# Swaps in an antibody Fv against YdeP

The target was the bacterial protein YdeP: MRYIGGKWKAVILIHLIEKKRYNELRKELPMVTERTISLQLKELEEDGLIIRTVHTDKPPLKVEYELTDFGKTLIPLLMNIAQWGKETAEKQDRISVAVGQ

The starting Fv, numbered sequentially along each chain: VH: QVQLVQSGGEVKKPGASVKVSCKASGYDIYYSGMSWVRQAPGQGLEWMGWISPLLGEEKYAQKVQGRVSMTIDTHTSTANMELRSLRSDDTAVYYCAKNVPGLAGGLWFFDIEVWGQGTTVTVSS VL: DVVMTQSPLSLPVTLGQPASISCRSSQSLLNSNGNNYLSWFQQRPGQSPRRLIYKASNLDSGVPDRFSGSGSGTDFTLKISRVEAEDVGVYYCMQSSRDSSTFGGGTKVEIK

Backbone model:
Amino acid sequence: MRYIGGKWKAVILIHLIEKKRYNELRKELPMVTERTISLQLKELEEDGLIIRTVHTDKPPLKVEYELTDFGKTLIPLLMNIAQWGKETAEKQDRISVAVGQ
Amino acid sequence: QVQLVQSGGEVKKPGASVKVSCKASGYDIYYSGMSWVRQAPGQGLEWMGWISPLLGEEKYAQKVQGRVSMTIDTHTSTANMELRSLRSDDTAVYYCAKNVPGLAGGLWFFDIEVWGQGTTVTVSS
Amino acid sequence: DVVMTQSPLSLPVTLGQPASISCRSSQSLLNSNGNNYLSWFQQRPGQSPRRLIYKASNLDSGVPDRFSGSGSGTDFTLKISRVEAEDVGVYYCMQSSRDSSTFGGGTKVEIK
């Protein structure tokens, strides 16, 4: 639970199943402020769940994020949580299936 | 390092089945899954489908739908593709390839990264 | 299905000269996240394919920087800035923007 605690950490991890640039991640999570994404990404990196890579050999500066091998071990759990949330949303009509989106 | 090692070549008669195995190492096959691609002699690459243990799903190309089954044994890190009711036009080199999972816009999709060495299947009477 | 059309089918090139291969899709490969989900593969004679480019323009690891990819939406190009002898083979584009994938027909690069 420590590793996926926090409002947006689970959502960020699901969106990093594909390696993404910071701006690509921002476009996929428009509901999350830049400050929140940056903070959550920093915490995920510190916990060893993602790798942040800065590419300086070609301007402009390119920052990419991807899951570590450890981070990938959490994805099956998050997928099970997403499936449970989808089933609950269909029952309640008000909860989107947000984790897989 | 990522490696995909496939089973040896096979000669089959029309109407038979073939099972091509692909042993993966250097990555988590449960997470990535596997794609299968074939290439008839002198022809281009033809996507056959993918299987994803992460999703618990598989997708097959329409041309082989109903004749193909793909499985993954995560314990042995081995993918298998079975093609039934073989025809002479199923003669091809069959490749397994490591999936690269993607999720964007609510859609799951898979690129292909590392390829196996290929398995020649010859279907002749 | 998304149809992928490559041109030319055969491309004779002179060593040290540039080469350009076109790939067109029947539907846009551009995602709302800004990525085009198109990959390029090289198949040398007698070998398995090897990925060169992913997401239209990203060079895969270990691929020489004389290769580059460009394009967006439905029109994509693979370029080799200076063709070397080892570049002989067949090049394929592939879309992975849907839950099924589609290859182009291939472009055979030969040294003339």
């Amino acid at each position: 639970m420590r590793y996926i605690g926090g409002k947006w950490k689970a959502v960020i991890l699901i969106h990093l199943i594909e390696k993404k640039r910071y701006n690509e991640l921002r476009k996929e999570l428009p509901m999350v402020t830049e400050r929140t994404i940056s903070l959550q990404l920093k915490e995920l990196e510190e916990d060893g769940l993602i790798i942040r890579t800065v590419h300086t050999d070609k301007p402009p500066l390119k920052v990419e994020y991807e899951l570590t091998d450890f981070g990938k071990t959490l994805i099956p759990l998050l997928m099970n949580i997403a499936q449970w949330g989808k089933e609950t949303a269909e029952k309640q009509d008000r909860i989107s299936v947000a984790v897989g989106q | 390092q990522v490696q995909l090692v496939q089973s040896g070549g096979e000669v089959k008669k029309p109407g038979a089945s073939v099972k091509v195995s692909c042993k993966a190492s250097g990555y988590d096959i449960y997470y990535s899954g596997m794609s299968w691609v074939r290439q008839a002699p002198g022809q281009g690459l033809e996507w056959m489908g993918w299987i994803s243990p992460l999703l618990g799903e598989e997708k097959y190309a329409q041309k082989v739908q109903g004749r193909v089954s793909m499985t993954i044994d995560t314990h042995t890190s081995t993918a298998n593709m079975e093609l039934r009711s073989l025809r002479s036009d199923d003669t091809a080199v069959y490749y397994c390839a490591k999936n690269v999972p993607g999720l964007a816009g609510g859609l799951w999709f898979f690129d292909i990264e590392v390829w196996g060495q290929g398995t020649t299947v010859t279907v002749s009477s | 299905d998304v149809v992928m059309t490559q041109s030319p089918l055969s491309l004779p090139v002179t060593l040290g000269q540039p080469a350009s291969i076109s790939c067109r899709s029947s539907q846009s490969l551009l995602n709302s996240n800004g990525n085009n989900y198109l990959s390029w593969f090289q198949q040398r004679p007698g070998q398995s394919p090897r990925r060169l480019i992913y997401k239209a323009s990203n060079l895969d690891s270990g691929v020489p920087d004389r290769f580059s990819g460009s394009g967006s939406g439905t029109d994509f190009t693979l370029k080799i800035s200076r063709v070397e002898a080892e570049d002989v083979g067949v090049y394929y584009c592939m879309q992975s923007s849907r839950d099924s994938s589609t290859f182009g027909g291939g472009t055979k690069v030969e040294i003339k």

Nothing here was measured at the bench; every structure and outcome is a computed prediction.

## Round 1: VH L54M + VH L103N + VL Y37R

We begin with swaps in CDR-H2, CDR-H3 and CDR-L1, which together weakened the modelled interaction. Neither the starting design nor this variant had a dependable pose, so no contact could explain it. The starting design stayed as the parent, the best so far.

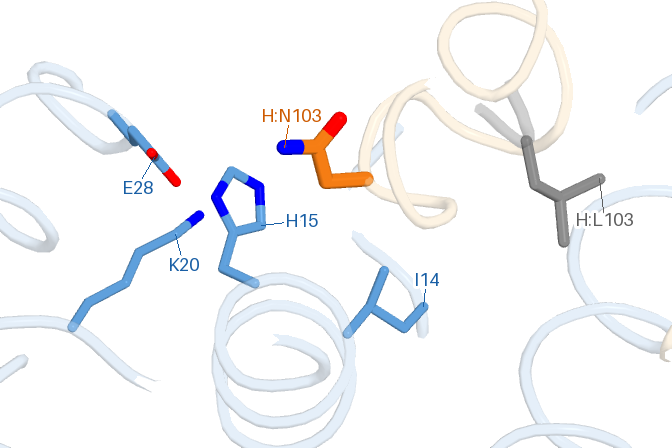
VH L103N near target Ile14, His15, Lys20 and Glu28, with the parent overlaid on the new pose (old side chain gray, new orange, target blue). Each close-up shows one of several predicted models, with close polar atoms joined by dashes; some don't hold up in repeat predictions, and the text doesn't count them.

## Round 2: VH Y31D + L103Y + G106Y

An aspartate in CDR-H1 and two tyrosines in CDR-H3 were predicted to be deleterious. The variant found no settled place on YdeP and was dropped.

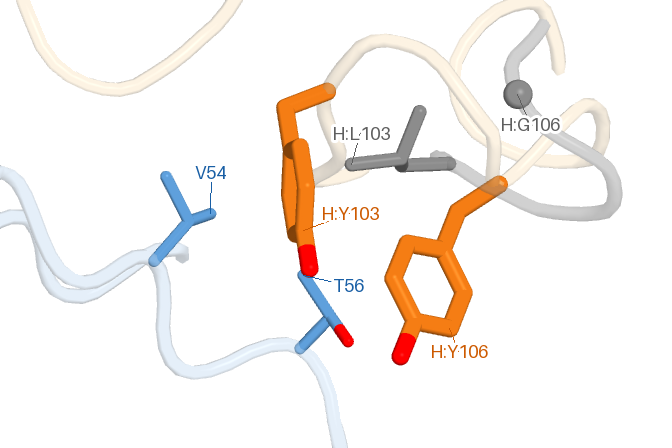
VH L103Y + G106Y with target Val54 and Thr56, the parent overlaid on the new pose.

## Round 3: VH Y31N + P101D + G106H

With three polar replacements across CDR-H1 and CDR-H3, the modelled interaction again got weaker. The pose remained too uncertain to say why, and the parent was kept.

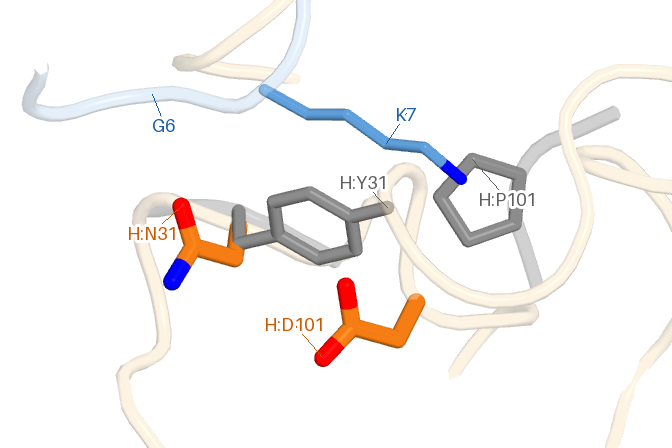
VH Y31N + P101D with target Gly6 and Lys7, the parent overlaid on the new pose.

## Round 4: VH L54D + VH G106N + VL N35Y

This set put a charge in CDR-H2, an amide in CDR-H3 and a ring in CDR-L1, and was predicted to be deleterious. It too was discarded without a reliable placement.

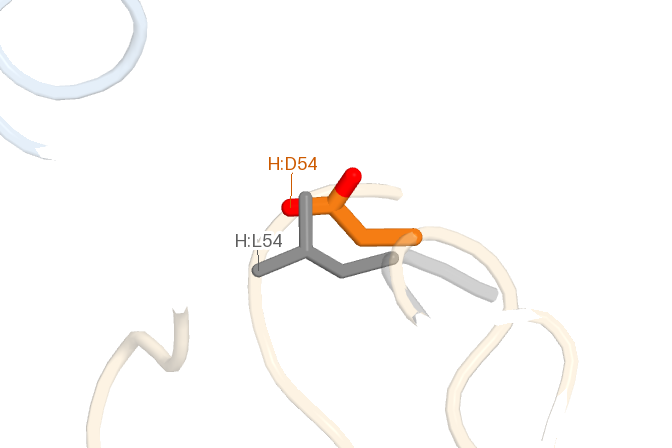
VH L54D, with the parent overlaid on the new pose and no target residue close enough to draw.

## Round 5: VH L54F + VH L103F + VL N33Q

Two phenylalanines in VH and a longer amide in VL left the modelled interaction weaker. There were still no trustworthy contacts to read, and the parent stood.

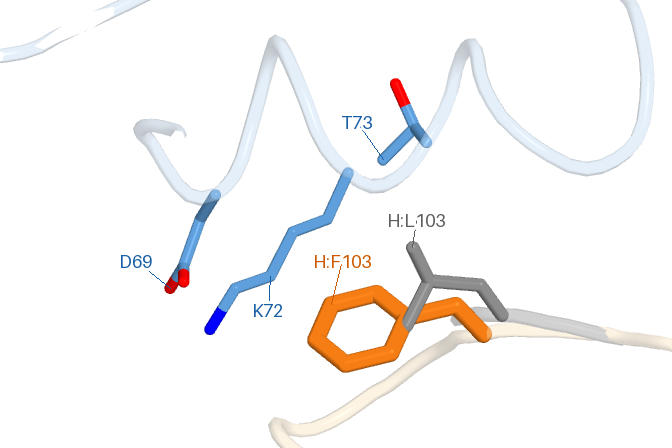
VH L103F with target Asp69, Lys72 and Thr73, the parent overlaid on the new pose.

## Round 6: VH L55I + L103F

Pairing the CDR-H3 phenylalanine with an isoleucine in CDR-H2 was predicted to be beneficial, and gave us a new parent. A credible pose appeared, with VH Phe103 against Ile14 on a target helix, while VH Ile55 had no lasting contact.

A flat ring covers a branched hydrocarbon side chain well, so this may have provided an anchor. But the same ring had not been enough alongside different swaps in round 5, so it could not take the credit alone.

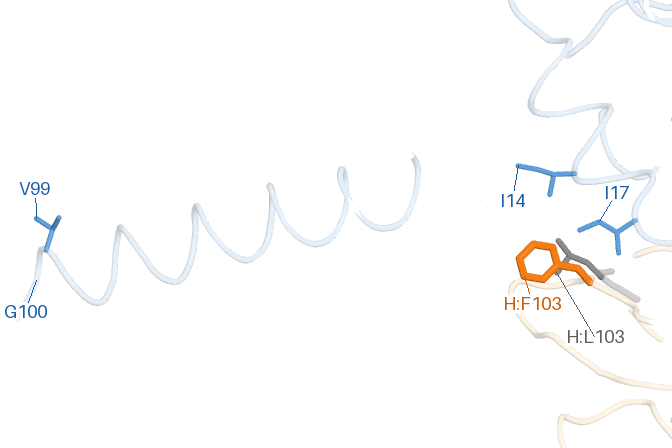
VH L103F with target Ile14, Ile17, Val99 and Gly100.

## Round 7: VL N35D + Y37G

These two CDR-L1 swaps made the modelled interaction much weaker and were rejected. In the parent, VL Asn35 hydrogen-bonded to target Glu24, and VL Tyr37 both leaned on and hydrogen-bonded to target Glu18. The variant had no clear pose at all.

Think of what a glutamate needs: a hydrogen-bond donor. Aspartate offered a like charge and glycine no side chain, so either could have done the damage.

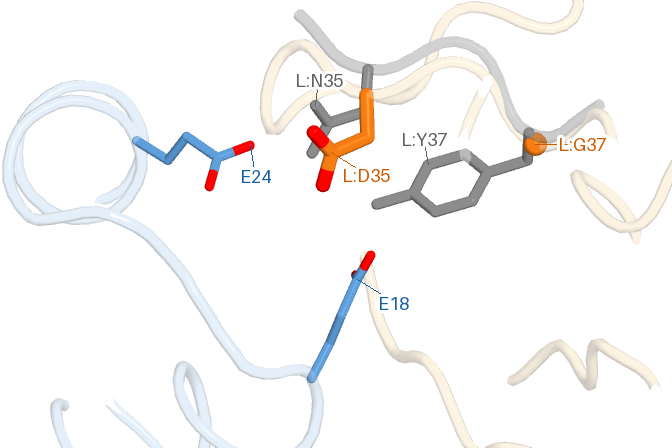
VL N35D + Y37G with target Glu18 and Glu24, the variant overlaid on the parent's pose.

## Round 8: VH V100Q + G102S

Adding two polar side chains to CDR-H3 strengthened the modelled interaction, and both were carried forward. Neither position had held a steady contact before. Now VH Ser102 hydrogen-bonded to Glu18 in a target loop, though VH Gln100 stayed unengaged.

The pose also moved. VH Tyr31 reached target Ile17, and VH Leu54 and Ile55 reached target Met79, while VL Lys55 lost its salt bridge to target Glu24. The added hydrophobic packing may have mattered as much as the hydrogen bond.

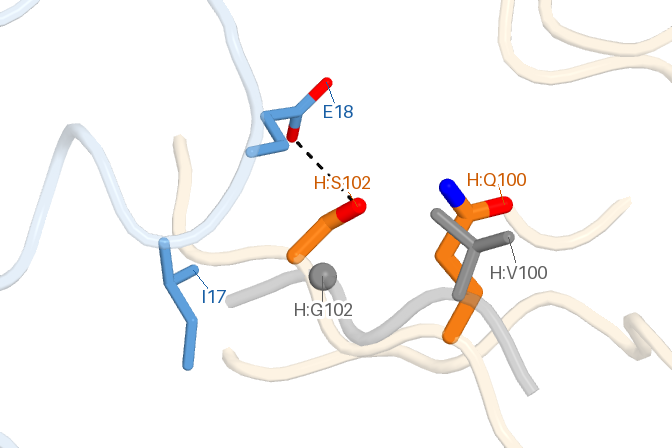
VH V100Q + G102S with target Ile17 and Glu18.

## Round 9: VH G56Q + A104S + W108F

With one swap in CDR-H2 and two in CDR-H3, the modelled interaction got much stronger, and this became the parent. VH Ala104 had only grazed target Lys20 and Glu28; serine hydrogen-bonded to Glu28, as did the VH Gly105 backbone and VL Ser32. A carboxylate can accept several such bonds, so this cluster plausibly helped.

VH Gln56 gained packing on target Gln83, although VH Ile55 left Met79. VH Phe108 kept the tryptophan's target partners, Ile14, Ile17 and Met79, with a smaller ring. The three contributions could not be separated.

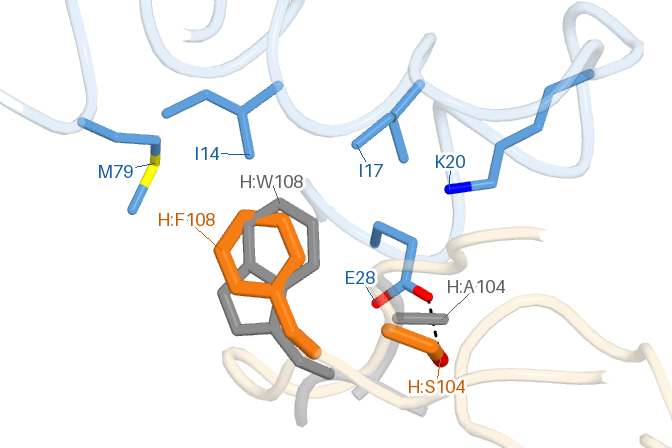
VH A104S + W108F with target Ile14, Ile17, Lys20, Glu28 and Met79.

## Round 10: VH I29M + P101L + G105A

These nonpolar swaps in CDR-H1 and CDR-H3 were predicted to be strongly deleterious, and none was kept. VH Pro101 had rested on target Ile17, whereas leucine merely brushed Glu18. VH Ala105 lost the glycine's backbone bond to target Glu28. VH position 29 had no steady contact either way.

VL also lost hydrogen bonds to target Glu18 and Glu28. Proline and glycine have unusual backbone preferences, so replacing them may have reshaped the loop and disturbed its neighbours.

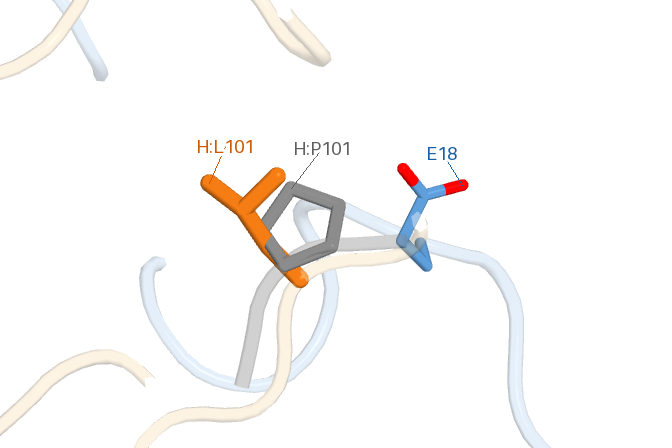
VH P101L with target Glu18, the parent overlaid on the new pose.

## Round 11: VH F110P + VL N33A

A proline in CDR-H3 with an alanine in CDR-L1 weakened the modelled interaction sharply, so the parent stayed. VL Asn33 had packed on target Glu24 and Glu28 and hydrogen-bonded to the latter; alanine only packed, on Lys27 and Glu28.

VH position 110 had no steady contact before or after. Yet the pose shifted, taking VH Leu54 off target Ile75 and Pro76, and VH Pro101 off Ile17. The new proline may have acted indirectly, through loop shape.

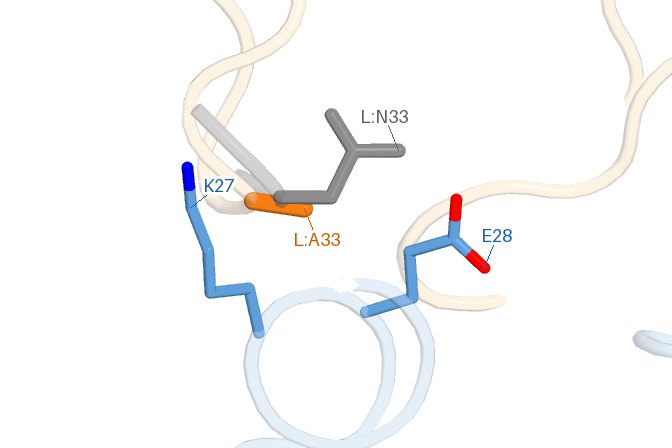
VL N33A with target Lys27 and Glu28, the parent overlaid on the new pose.

## Round 12: VH S32A + F110P

The same proline, now with an alanine in CDR-H1, was again predicted to be strongly deleterious and was set aside. Neither original residue held on to YdeP, yet the pose became unreliable, so direct contacts did not explain the loss. Two large setbacks sharing F110P suggested that VH Phe110 supported CDR-H3, though that swap was never tried alone.

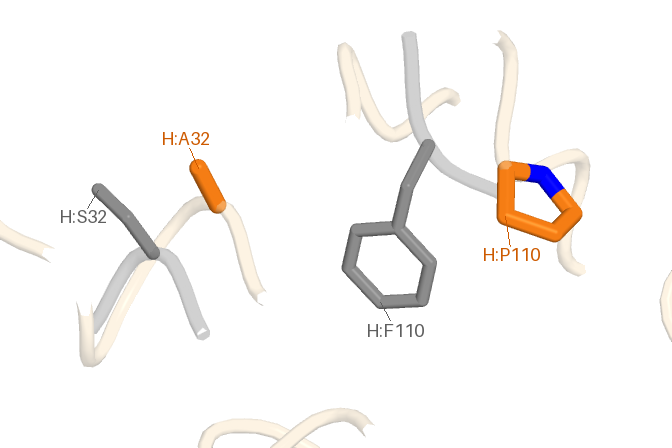
VH S32A + F110P, with no target residue close enough to draw.

## Round 13: VH F103Y + VH D111T + VL N33G

The modelled interaction got weaker with these CDR-H3 and CDR-L1 swaps, and the parent was retained. VH Tyr103 kept the phenylalanine's packing on target Ile14 and His15 and gained a hydrogen bond to the Val99 backbone. However, it lost Ile17 and the backbone bond to Lys20.

VL Gly33 scarcely reached target Lys27 and Glu28, and VH position 111 stayed out of contact. As the pose moved, VH Ser104 also let go of Glu28. The new hydrogen bond apparently did not repay those losses.

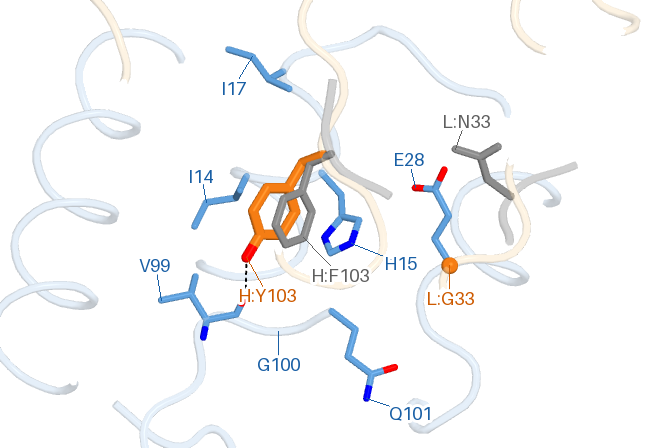
VH F103Y + VL N33G with target Ile14, His15, Ile17, Glu28, Val99, Gly100 and Gln101.

## Round 14: VH Y30W + L54E

A larger ring in CDR-H1 and an acid in CDR-H2 were predicted to be highly deleterious, and were rejected. VH Tyr30 had sat on target Pro76, and VH Leu54 on Ile75, Pro76 and Met79. The variant lost any dependable pose. Burying a charge against that greasy helical surface would be costly, though the bulkier tryptophan may also have fitted poorly.

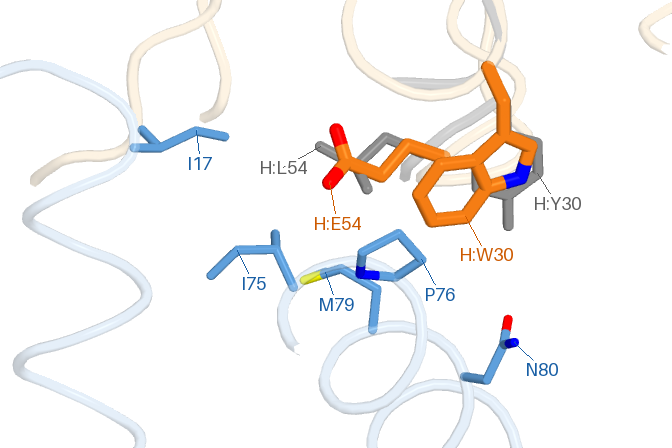
VH Y30W + L54E with target Ile17, Ile75, Pro76, Met79 and Asn80, the variant overlaid on the parent's pose.

## Round 15: VH L54S + Q56L

These two CDR-H2 swaps gave a weaker modelled interaction and did not displace the parent. VH Ser54 only skimmed the three target residues that leucine had covered, probably being too short and polar. VH Leu56 traded the glutamine's packing on target Gln83 for a faint touch on Asn80. The three hydrogen bonds to Glu28 gained in round 9 also disappeared.

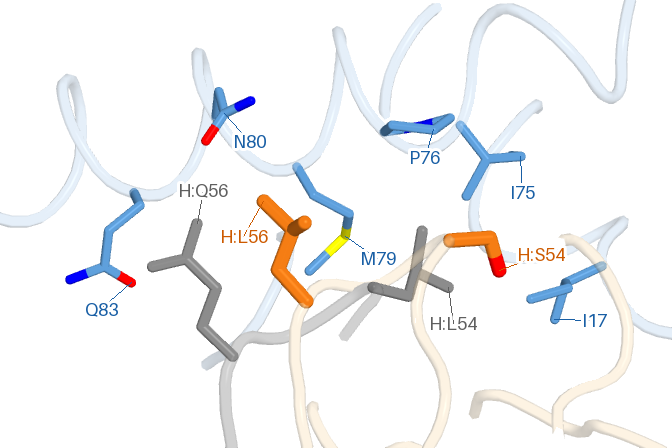
VH L54S + Q56L with target Ile17, Ile75, Pro76, Met79, Asn80 and Gln83.

## Round 16: VH S102A + VL N33A

Two alanines, in CDR-H3 and CDR-L1, were predicted to be beneficial and made the new parent. Each gave up a hydrogen bond and simply packed, VH Ala102 on target Glu18 and VL Ala33 on Glu28. VL Asn35 now bonded to Glu28 while VL Ser32 let go, and VH Phe108 left Ile14.

The contacts did not readily explain the gain, but the surrendered bonds were evidently dispensable here. Notice that N33A had also been in round 11, which cast further suspicion on F110P.

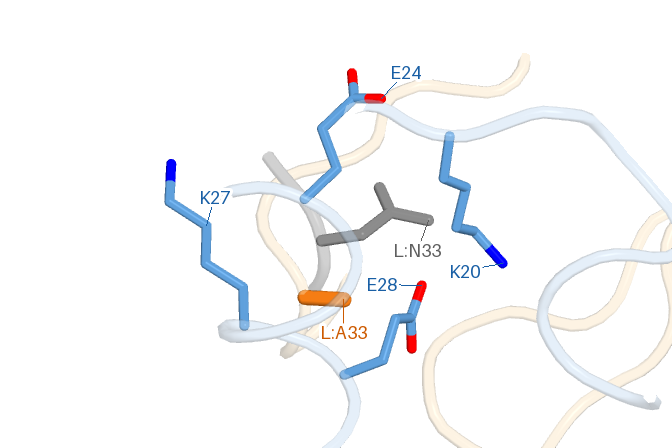
VL N33A with target Lys20, Glu24, Lys27 and Glu28.

## Round 17: VH S104F + VL N35G

With a ring in CDR-H3 and a glycine in CDR-L1, the modelled interaction became far weaker, and the parent stood. Both original side chains had hydrogen-bonded to target Glu28. VH Phe104 could only lie against it, VL Gly35 lost contact, and the VH Gly105 backbone bond went too.

Gains elsewhere, including a salt bridge from VL Lys55 to target Glu24, did not compensate. Covering a carboxylate while removing its donors was the likely problem.

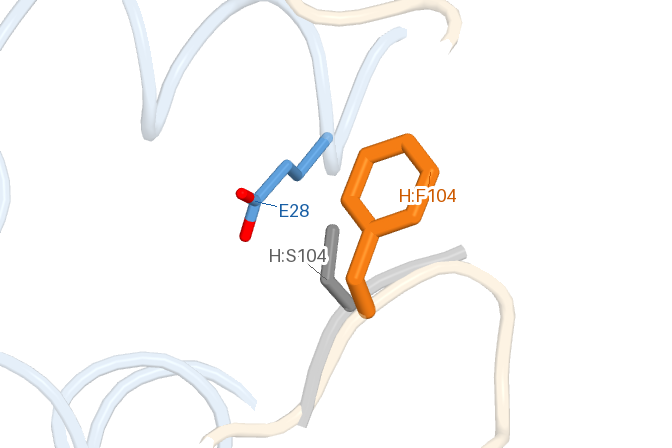
VH S104F with target Glu28.

## What YdeP wanted from a binder

The best design came from round 16, with a confidently modelled interface and a predicted interaction far stronger than at the start. It carried VH L55I + G56Q + V100Q + G102A + L103F + A104S + W108F and VL N33A.

Its sequence was: VH: QVQLVQSGGEVKKPGASVKVSCKASGYDIYYSGMSWVRQAPGQGLEWMGWISPLIQEEKYAQKVQGRVSMTIDTHTSTANMELRSLRSDDTAVYYCAKNQPAFSGGLFFFDIEVWGQGTTVTVSS VL: DVVMTQSPLSLPVTLGQPASISCRSSQSLLNSAGNNYLSWFQQRPGQSPRRLIYKASNLDSGVPDRFSGSGSGTDFTLKISRVEAEDVGVYYCMQSSRDSSTFGGGTKVEIK

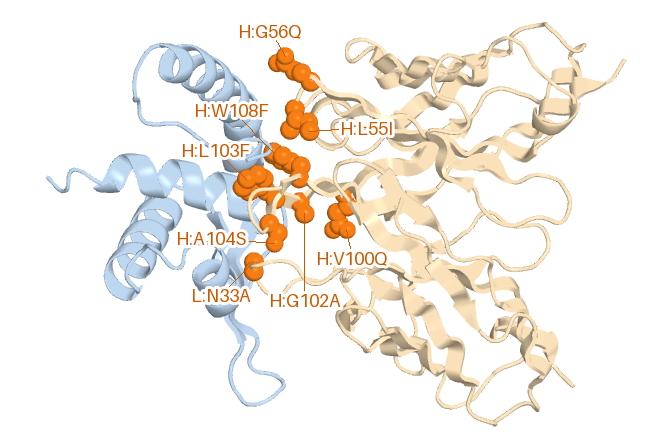
The whole final complex, with YdeP pale blue, the Fv pale orange and side chains that differ from the start as orange spheres.

So what should you take away? First, the predictions favored nonpolar cover for the target's hydrophobic surface. VH Phe103 lay on Ile14 and His15, with a backbone bond to Lys20. VH Pro101 met Ile17, and VH Phe108 bridged Ile17 and Met79. On the helix nearby, VH Leu54 covered Ile75, Pro76 and Met79, with VH Tyr30 on Pro76 and VH Tyr31 on Lys72 and Ile75.

Second, they favored donors around two target glutamates. Glu28 took hydrogen bonds from VH Ser104, the VH Gly105 backbone and VL Asn35. Glu18 took one from VL Tyr37 and a salt bridge from VL Lys55. Beside these, small alanines sufficed at VH 102 and VL 33.

Finally, since swaps always came in groups, the warnings are inferences. The predictions argued against an acidic or small polar residue at VH 54, an acid at VL 35, and stripping the glutamates of their donors. They also favored keeping VH Pro101, Gly105 and Phe110, which probably held CDR-H3 in shape.